# Side-chain changes in a minibinder designed against NusB

Target, the transcription antitermination protein NusB from the Parcubacteria group: MSKILIKMSNRHLSRALTLQSLFMWDFNEEDASYLDFYIDYNLQKFGLKNCDREFIDYLTKSVVGNRVSLDEMINRYTKEWPVDRLTLVDRNILRMAIFEMFNSAEVPTKVALNEGVELAKEYGGSSSQKFVSGVLGTLYEEHFKNKASSDPLDNTQ

Starting binder, 78 residues: MNKELIENLKEIVKEERKRGKKKKQYNLNFPKQEEEYTEEEILEIGKEVFGTDKVEIAEIQKSPLGDPLVKFLVDEEN

The predicted pose of the binder on its target:
Amino acid sequence: MSKILIKMSNRHLSRALTLQSLFMWDFNEEDASYLDFYIDYNLQKFGLKNCDREFIDYLTKSVVGNRVSLDEMINRYTKEWPVDRLTLVDRNILRMAIFEMFNSAEVPTKVALNEGVELAKEYGGSSSQKFVSGVLGTLYEEHFKNKASSDPLDNTQ
Amino acid sequence: MNKELIENLKEIVKEERKRGKKKKQYNLNFPKQEEEYTEEEILEIGKEVFGTDKVEIAEIQKSPLGDPLVKFLVDEEN
């Protein structure tokens, strides 16, 4: 058993493989025609039999298919750092986390936020964790904190 | 020079060329090693892989899981 498998949960590894695949897609000029190749390559090279392939496929393809709207959201919450000026790692972490926060019924919003921050801590640069946490935290406060506290009763309309 | 690495990269380039066109730019993943590749090593591997000295490195980035990704500019006049 590799040390990576022992240190990482199945879902954490699946998000790392998603980030790796998005990094390759982004580095290669956002050519979505190779997306299946990137996913398969990363699964074969870094993945193990207990990785959640369905999760990786879904999240990777969903981010790519929604890139424009995700980037518009990122730009709203970054002051002087438009998405084009972010590192490949930072912007794709934000894309993944924001997609999950808004679109996943199975992943609680705060979990998606925390997983994004953990990816930034593990794979980002020295300032990535604070930057990603700030962006996702502000987005959470604006879109989810108040909604979550009132959602069950207010949605009866 | 790592013979196994070079042969694997040659296979990748061969498959890309089968898709109908010699490309001006090639993007290759280099396997992570104990010691990082120097830029000189990457360039010399590229020249061997593409079979020409007319190769430049346009960009190198280290991916999250550690593989360097390299953009090569290749003059395929020949």
């Amino acid at each position: 058993m590799s040390k990576i498998l022992i240190k990482m949960s199945n879902r954490h590894l699946s998000r790392a493989l998603t980030l790796q695949s998005l990094f390759m897609w982004d580095f290669n000029e956002e050519d979505a025609s190779y997306l299946d190749f990137y996913i398969d390559y990363n699964l074969q090279k870094f993945g193990l039999k207990n990785c959640d392939r369905e999760f990786i496929d879904y999240l990777t393809k969903s981010v790519v298919g929604n890139r424009v709207s995700l980037d518009e959201m990122i730009n709203r919450y970054t002051k002087e750092w438009p998405v084009d000026r972010l590192t490949l790692v930072d912007r794709n972490i934000l894309r993944m986390a924001i997609f999950e926060m808004f679109n996943s019924a199975e992943v609680p919003t705060k979990v998606a936020l925390n997983e994004g921050v953990e990816l930034a801590k593990e794979y980002g640069g020295s300032s990535s964790q604070k930057f990603v946490s700030g962006v996702l935290g502000t987005l959470y406060e604006e879109h989810f904190k108040n909604k979550a506290s009132s959602d069950p009763l207010d949605n009866t309309q | 020079m790592n013979k196994e690495l070079i042969e694997n990269l040659k296979e990748i380039v061969k498959e890309e060329r089968k898709r109908g066109k010699k490309k001006k730019q090639y993007n290759l993943n280099f396997p992570k090693q104990e010691e990082e590749y120097t830029e000189e090593e990457i360039l010399e591997i590229g020249k061997e892989v593409f079979g020409t000295d007319k190769v430049e490195i346009a960009e190198i980035q280290k991916s999250p899981l550690g593989d360097p990704l390299v953009k090569f500019l290749v003059d395929e006049e020949n």

The site is mostly helical, with target Phe23, Met24, Phe27, Phe46 and Tyr123 forming a hydrophobic surface among the polar Gln20, Asn28, Glu29, Tyr41 and Lys45. The binder meets it with three strands and the loop carrying Pro64 and Leu65. All structures and binding effects described here come from computation rather than measurement.

Every mutation is in the binder. Each variant is made from and compared with the reference, the best design up to that point.

## 1. E16D and D67S

The E16D, D67S variant underperforms in silico and cannot be placed reliably on the target. In the reference, Glu16 of helix 1 grazes target Tyr34, while Asp67 of strand 3 hydrogen-bonds to target Tyr41 and forms a salt bridge with Lys45. Serine lacks that charge, but either mutation could be responsible.

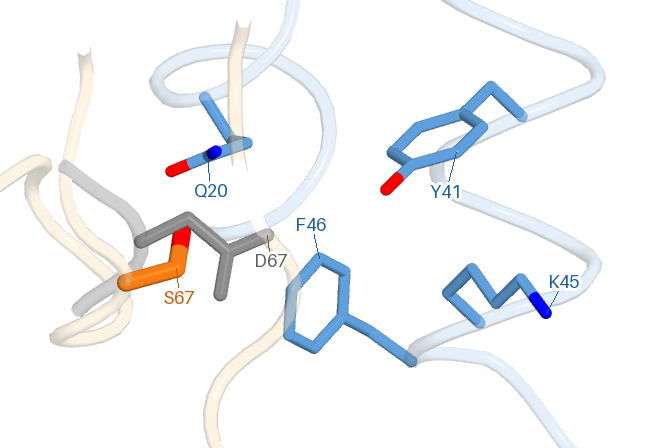
D67S near target Tyr41, Lys45 and Phe46, with the old side chain gray, the new one orange and target residues blue. Dashes in these pictures mark polar contacts in a single prediction; the discussion ignores those that don't recur across predictions.

## 2. E16M

The calculation disfavors E16M and finds no dependable binding mode. The glancing contact of Glu16 with target Tyr34 hardly explains this; the acid may instead matter to the binder's own structure.

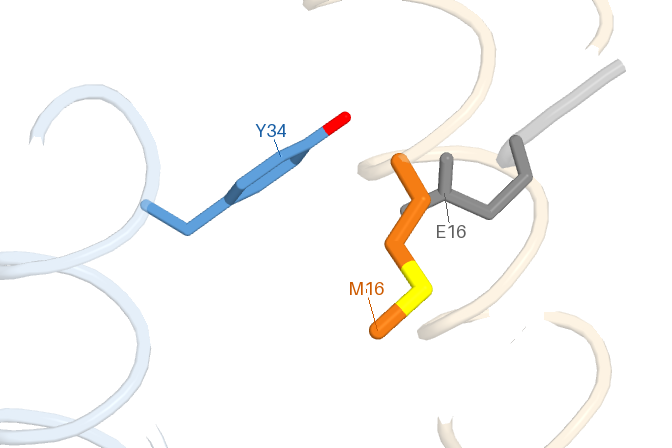
E16M beside target Tyr34.

## 3. L65F

L65F performs on a par with the reference in silico and is not retained. Loop residue Leu65 lies against target Gln20, Phe46 and Tyr123, with a backbone hydrogen bond to Gln20. Phenylalanine keeps these contacts and also reaches target Ala16 and Leu17, so the pocket appears to accept a larger hydrophobe without rewarding it.

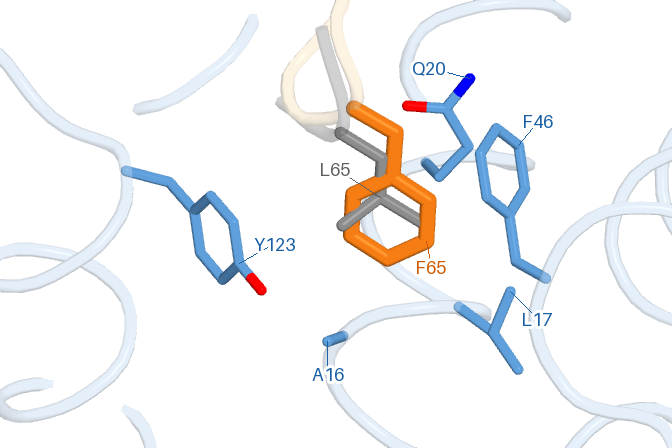
L65F among target Ala16, Leu17, Gln20, Phe46 and Tyr123.

## 4. D67E

D67E is favored by the calculation and becomes the reference. The longer acid keeps the hydrogen bond to target Tyr41 and trades the Lys45 salt bridge for packing against Tyr41 and Phe46. Binder Asn27 also gains a hydrogen bond to target Glu29. Close contact with these rings may be worth more than an exposed ion pair.

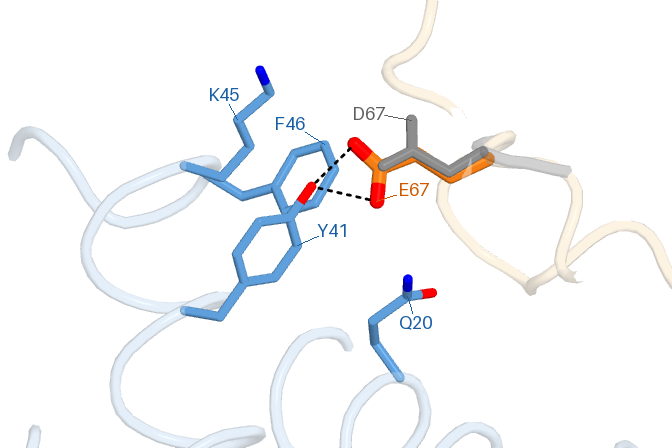
D67E with target Tyr41, Lys45 and Phe46.

## 5. N2D

N2D outperforms the reference in silico and is carried forward. Neither residue at this helix 1 position makes lasting contact with the target. Elsewhere, binder Arg19 gains a hydrogen bond to target Tyr34, and binder Asn27 loses its packing against target Asn28. Aspartate often stabilizes the start of a helix, so the benefit may be indirect.

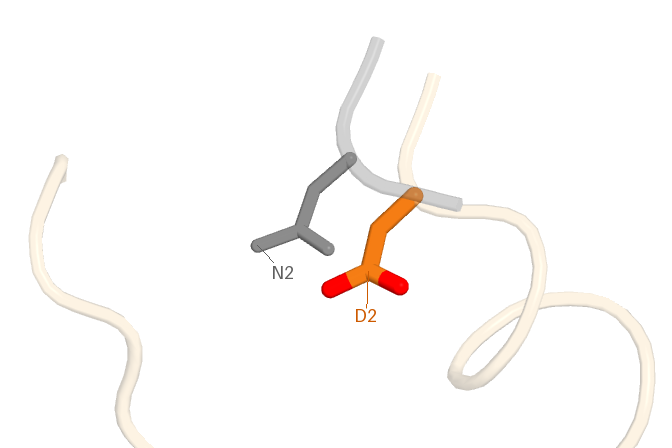
N2D, with no target residue close enough to draw.

## 6. N29I and P64I

Together, N29I and P64I are strongly disfavored by the calculation. On strand 1, Ile29 turns light contact with target Met24 and Tyr41 into packing and adds Tyr38. In the loop, Ile64 gains target Val89 and a backbone hydrogen bond to Gln20, but loses proline's contact with Phe23. Hydrogen bonds from binder Asn27 to target Glu29 and from binder Lys71 to the target Phe27 backbone also vanish, suggesting that the added bulk shifts the sheet.

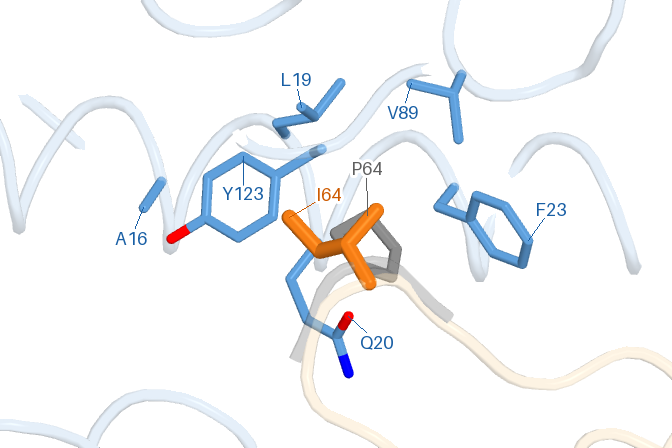
P64I among target Leu19, Gln20, Phe23, Val89 and Tyr123.

## 7. L65F and L69T

Combining L65F with L69T underperforms by a wide margin in silico, leaving the binder's placement uncertain. Leu69 of strand 3 normally covers target Phe23, Met24 and Phe27, a patch poorly suited to a smaller, polar threonine. L65F alone was neutral in an earlier background, so L69T is the likelier cause.

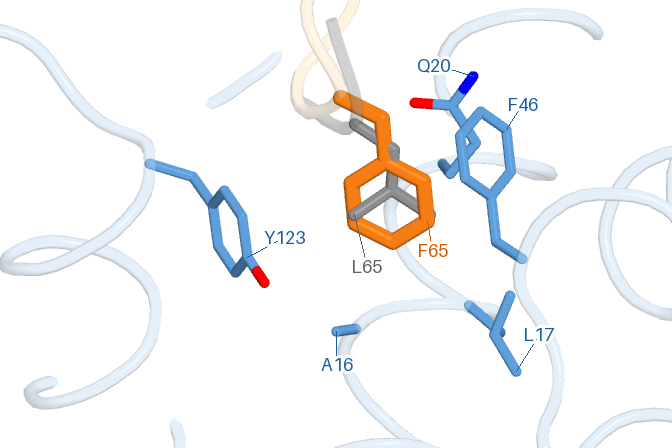
L65F near target Gln20, Phe46 and Tyr123.

## 8. E67D

The calculation strongly disfavors the reversion E67D. Aspartate keeps the hydrogen bond to target Tyr41 and the contact with Phe46, and regains the Lys45 salt bridge. It no longer rests against Tyr41, however, and binder Asn27 loses its bond to target Glu29. This mirrors variant 4 and suggests that the salt bridge is a poor exchange.

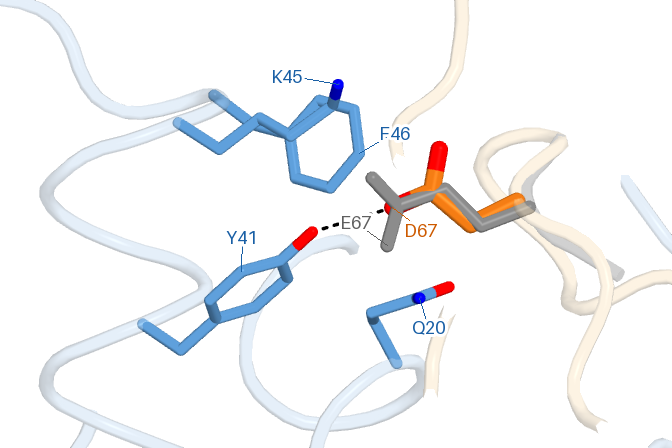
E67D with target Tyr41, Lys45 and Phe46.

## 9. K62Y and V70K

The K62Y, V70K variant heavily underperforms in silico. Before and after, position 62 on strand 2 only brushes target Phe23, and position 70 on strand 3 only brushes Phe27. Binder Arg19 loses its bond to target Tyr34, but the contacts explain little. If Val70 faces the binder's core, a lysine there could disturb the fold.

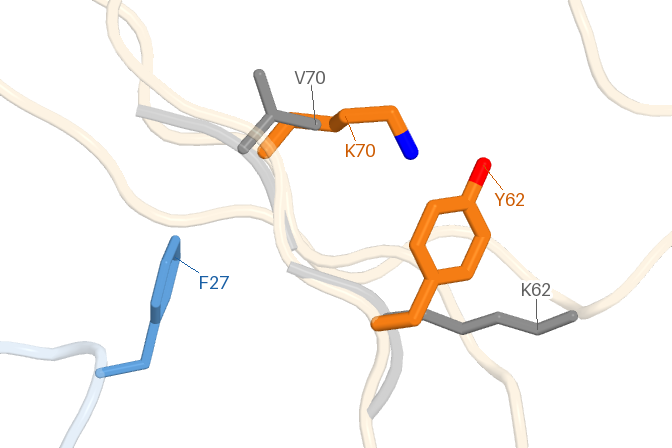
K62Y and V70K near target Phe27.

## 10. N29Y and L69I

N29Y with L69I is sharply disfavored by the calculation. Tyr29 settles against target Met24 and hydrogen-bonds to its backbone, while Ile69 keeps target Phe23 and Phe27 but loses Met24. Binder Asn27 again loses its bond to target Glu29. Either the bulky ring or the altered branching could spoil the fit.

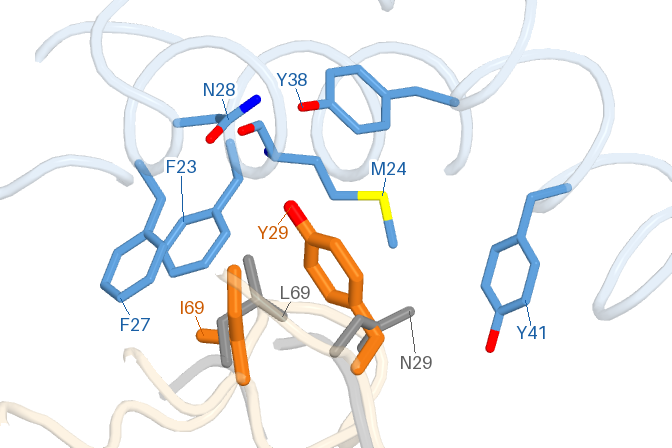
L69I and N29Y with target Phe23, Met24, Phe27 and Tyr41.

## 11. K32R and P64K

With K32R and P64K, the design underperforms severely in silico and has no trustworthy docked arrangement. The first is a conservative change in a loop that skims target Lys45. The second puts a flexible, charged chain where proline nestles among target Leu19, Gln20, Phe23 and Tyr123. It seems the more disruptive, though it is not tested alone.

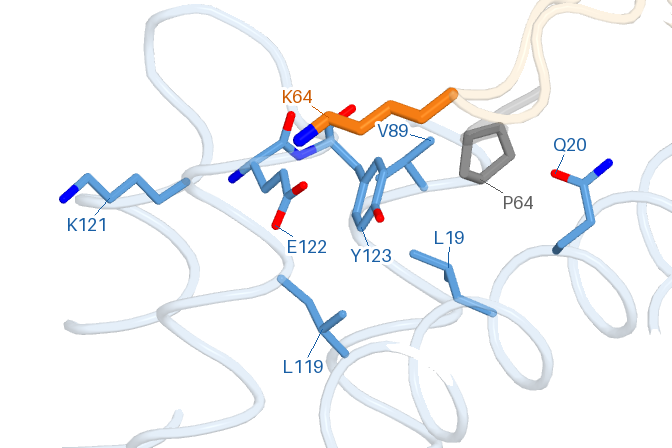
P64K, overlaid on the earlier design's pose, near target Leu19, Gln20, Val89 and Tyr123.

## 12. R19K and P68I

The calculation favors R19K with P68I, and both enter the reference. Loop residue 19 gives up its hydrogen bond to target Tyr34 for a marginal contact, and position 68 stays clear of the target. The interface thus offers no explanation. Isoleucine generally suits a strand better than proline and may steady strand 3, but the two effects are not separated.

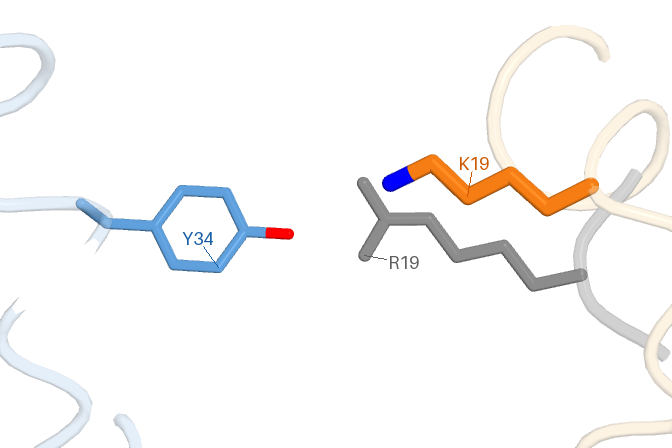
R19K beside target Tyr34, with the old binder overlaid on the new pose.

## 13. Q61Y

Q61Y underperforms in silico. On strand 2, tyrosine lies against target Phe23, Phe27 and Leu88, just as glutamine does. Binder Glu59 loses its contact with target Phe27 while binder Asn27 gains one, suggesting that the ring rearranges its neighbors without improving the fit.

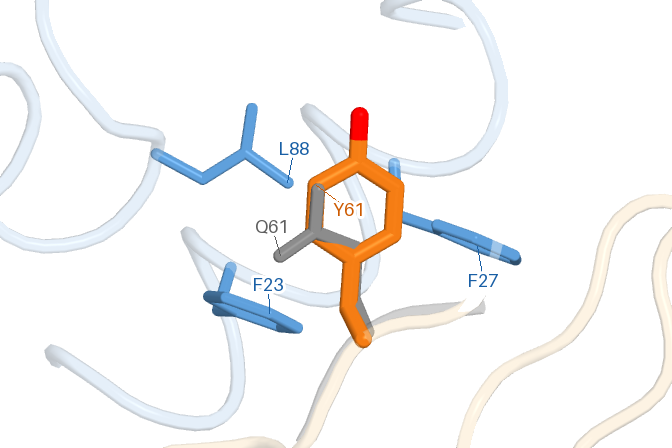
Q61Y against target Phe23, Phe27 and Leu88.

## 14. P64E

P64E is strongly disfavored by the calculation, which yields no reliable complex. This single mutation removes proline's constraint on the loop and brings a charge to the largely nonpolar pocket of target Leu19, Phe23 and Tyr123. Given that the isoleucine and lysine variants also fare badly, the compact, rigid ring probably matters as well as hydrophobicity.

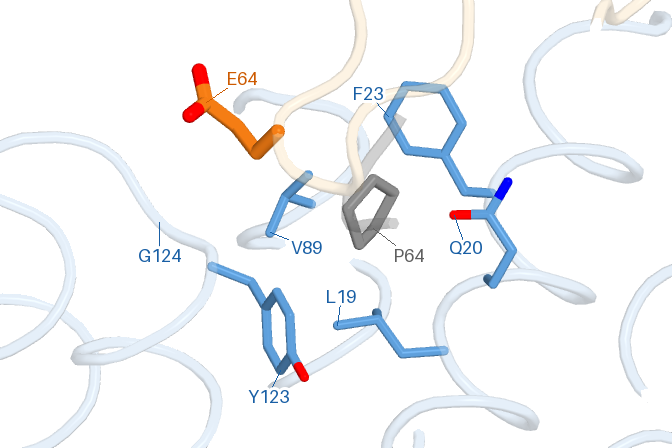
P64E among target Leu19, Gln20, Phe23 and Tyr123.

## 15. N27M and K71E

The pair N27M and K71E markedly underperforms in silico. On strand 1, methionine replaces hydrogen bonds to target Asn28 and Glu29 with nonpolar contact at Phe27 and Asn28. On strand 3, Glu71 still touches target Phe27 but loses lysine's bond to its backbone, and the salt bridge to Glu29 becomes a meeting of like charges. Both mutations plausibly harm this polar edge.

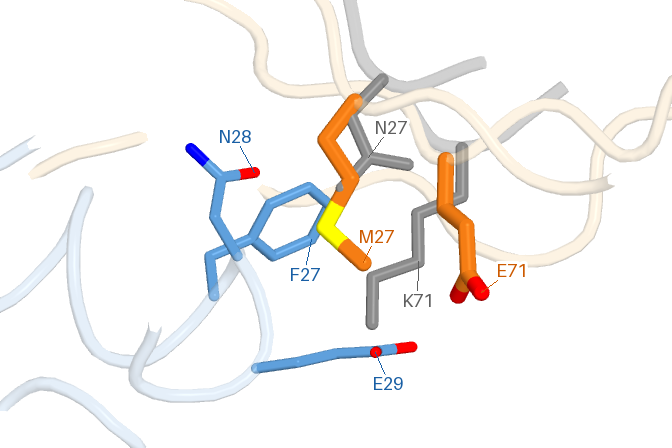
N27M and K71E with target Phe27, Asn28 and Glu29.

## 16. S63E and L69N

The calculation heavily disfavors S63E with L69N and cannot settle on a bound position. Ser63 of strand 2 hydrogen-bonds to target Gln20 beside Phe23, where glutamate may be too large. Asn69 brings a polar amide to the hydrophobic patch of target Phe23, Met24 and Phe27. Either change might suffice.

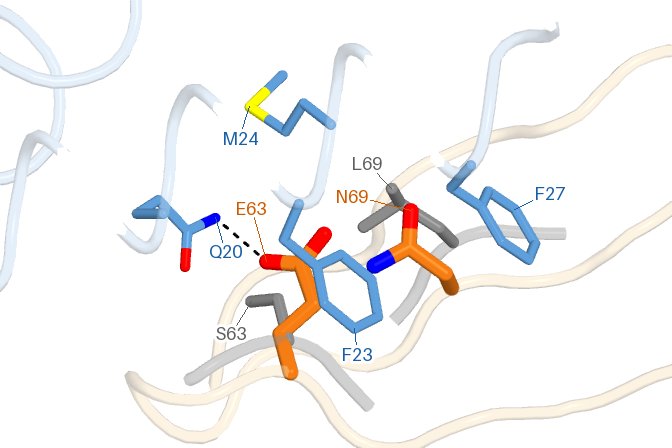
L69N and S63E with target Gln20, Phe23, Met24 and Phe27.

## 17. K19D and E67D

K19D with E67D outperforms the reference in silico and replaces it. Asp19 has no persistent target contact, and binder Lys32 gains a backbone hydrogen bond to target Lys45. Unlike in variant 8, Asp67 keeps glutamate's packing against both target Tyr41 and Phe46, along with the Tyr41 hydrogen bond, and forms no salt bridge. How the acid sits may therefore matter more than its length, although Asp19 and the inherited Ile68 could also contribute.

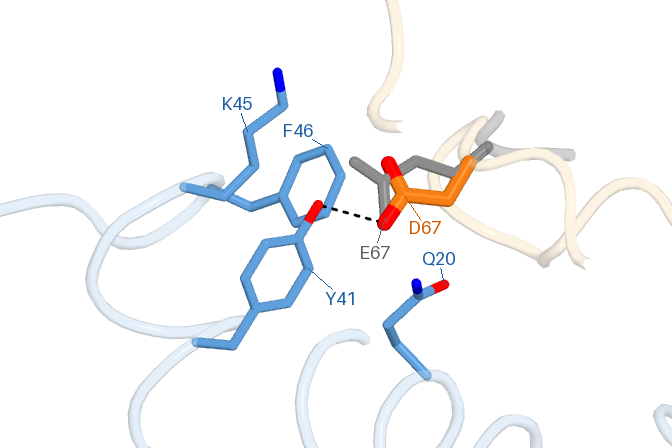
E67D beside target Tyr41, Lys45 and Phe46.

## 18. N29G

N29G is disfavored by the calculation. In this reference, binder Asn29 hydrogen-bonds to target Tyr41; glycine loses that contact and may loosen strand 1. Binder Lys32 also loses its backbone bond to target Lys45, while the salt bridge from binder Asp67 to Lys45 returns, again without a net benefit.

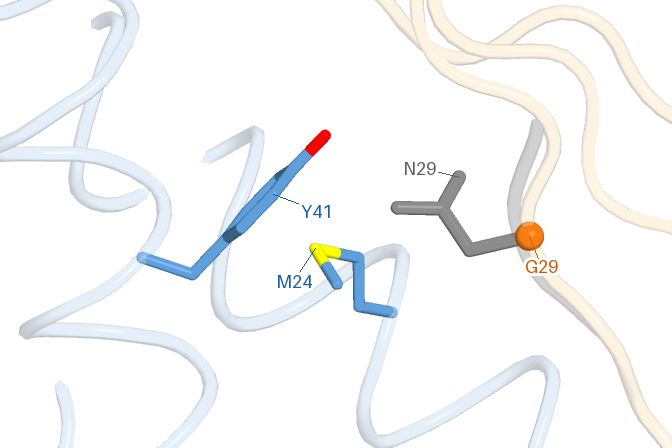
N29G near target Met24 and Tyr41.

## 19. Q25W and Q61Y

Q25W with Q61Y underperforms in silico. Tryptophan on strand 1 forfeits the hydrogen bond from Gln25 to target Glu29 and finds no stable contact instead. Tyr61 behaves as in variant 13, and binder Glu59 again leaves target Phe27. Because Q61Y is unfavorable alone, the cost of Q25W is uncertain.

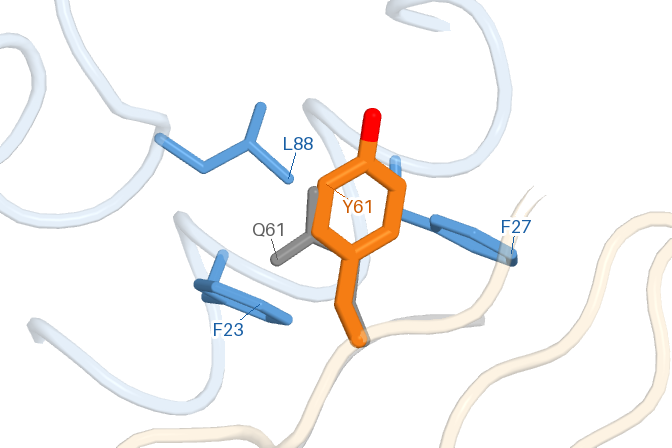
Q61Y with target Phe23, Phe27 and Leu88.

## What the predictions favor

The best design is variant 17, which far outperforms the start in silico and has a confidently predicted interface. Its net mutations are N2D, R19D and P68I, with position 67 back at aspartate. None of the three new side chains makes lasting target contact, so their benefit is presumably indirect.

Final binder: MDKELIENLKEIVKEERKDGKKKKQYNLNFPKQEEEYTEEEILEIGKEVFGTDKVEIAEIQKSPLGDILVKFLVDEEN

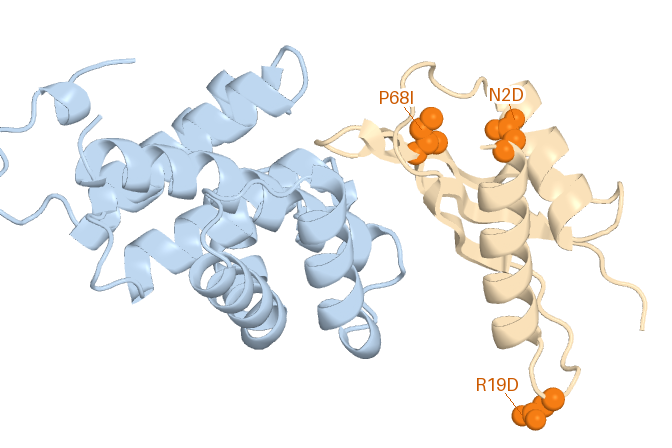
The final complex, with the target pale blue, the binder pale orange and side chains that differ from the start as orange spheres.

At the center, the predictions favor a closely fitted hydrophobic surface: binder Pro64 among target Leu19, Phe23 and Tyr123, leucine or phenylalanine at 65 against target Phe46, and Leu69 across target Phe23, Met24 and Phe27. Binder Ser63 and the backbone of residue 65 hydrogen-bond to target Gln20, and glutamine is preferred to tyrosine at 61.

At the edges, they favor polar partners. Binder Gln25, Asn27 and a positive Lys71 serve the target's Asn28 and Glu29 loop. Target Tyr41 takes hydrogen bonds from binder Asn29 and an acid at 67, which does best when it also lies against Tyr41 and Phe46.

The calculations argue against replacing Pro64 or Glu16. They also caution, mostly through paired mutations, against polar residues at 69, a negative charge facing target Glu29, and bulky hydrophobes in place of the hydrogen-bonding side chains on strand 1.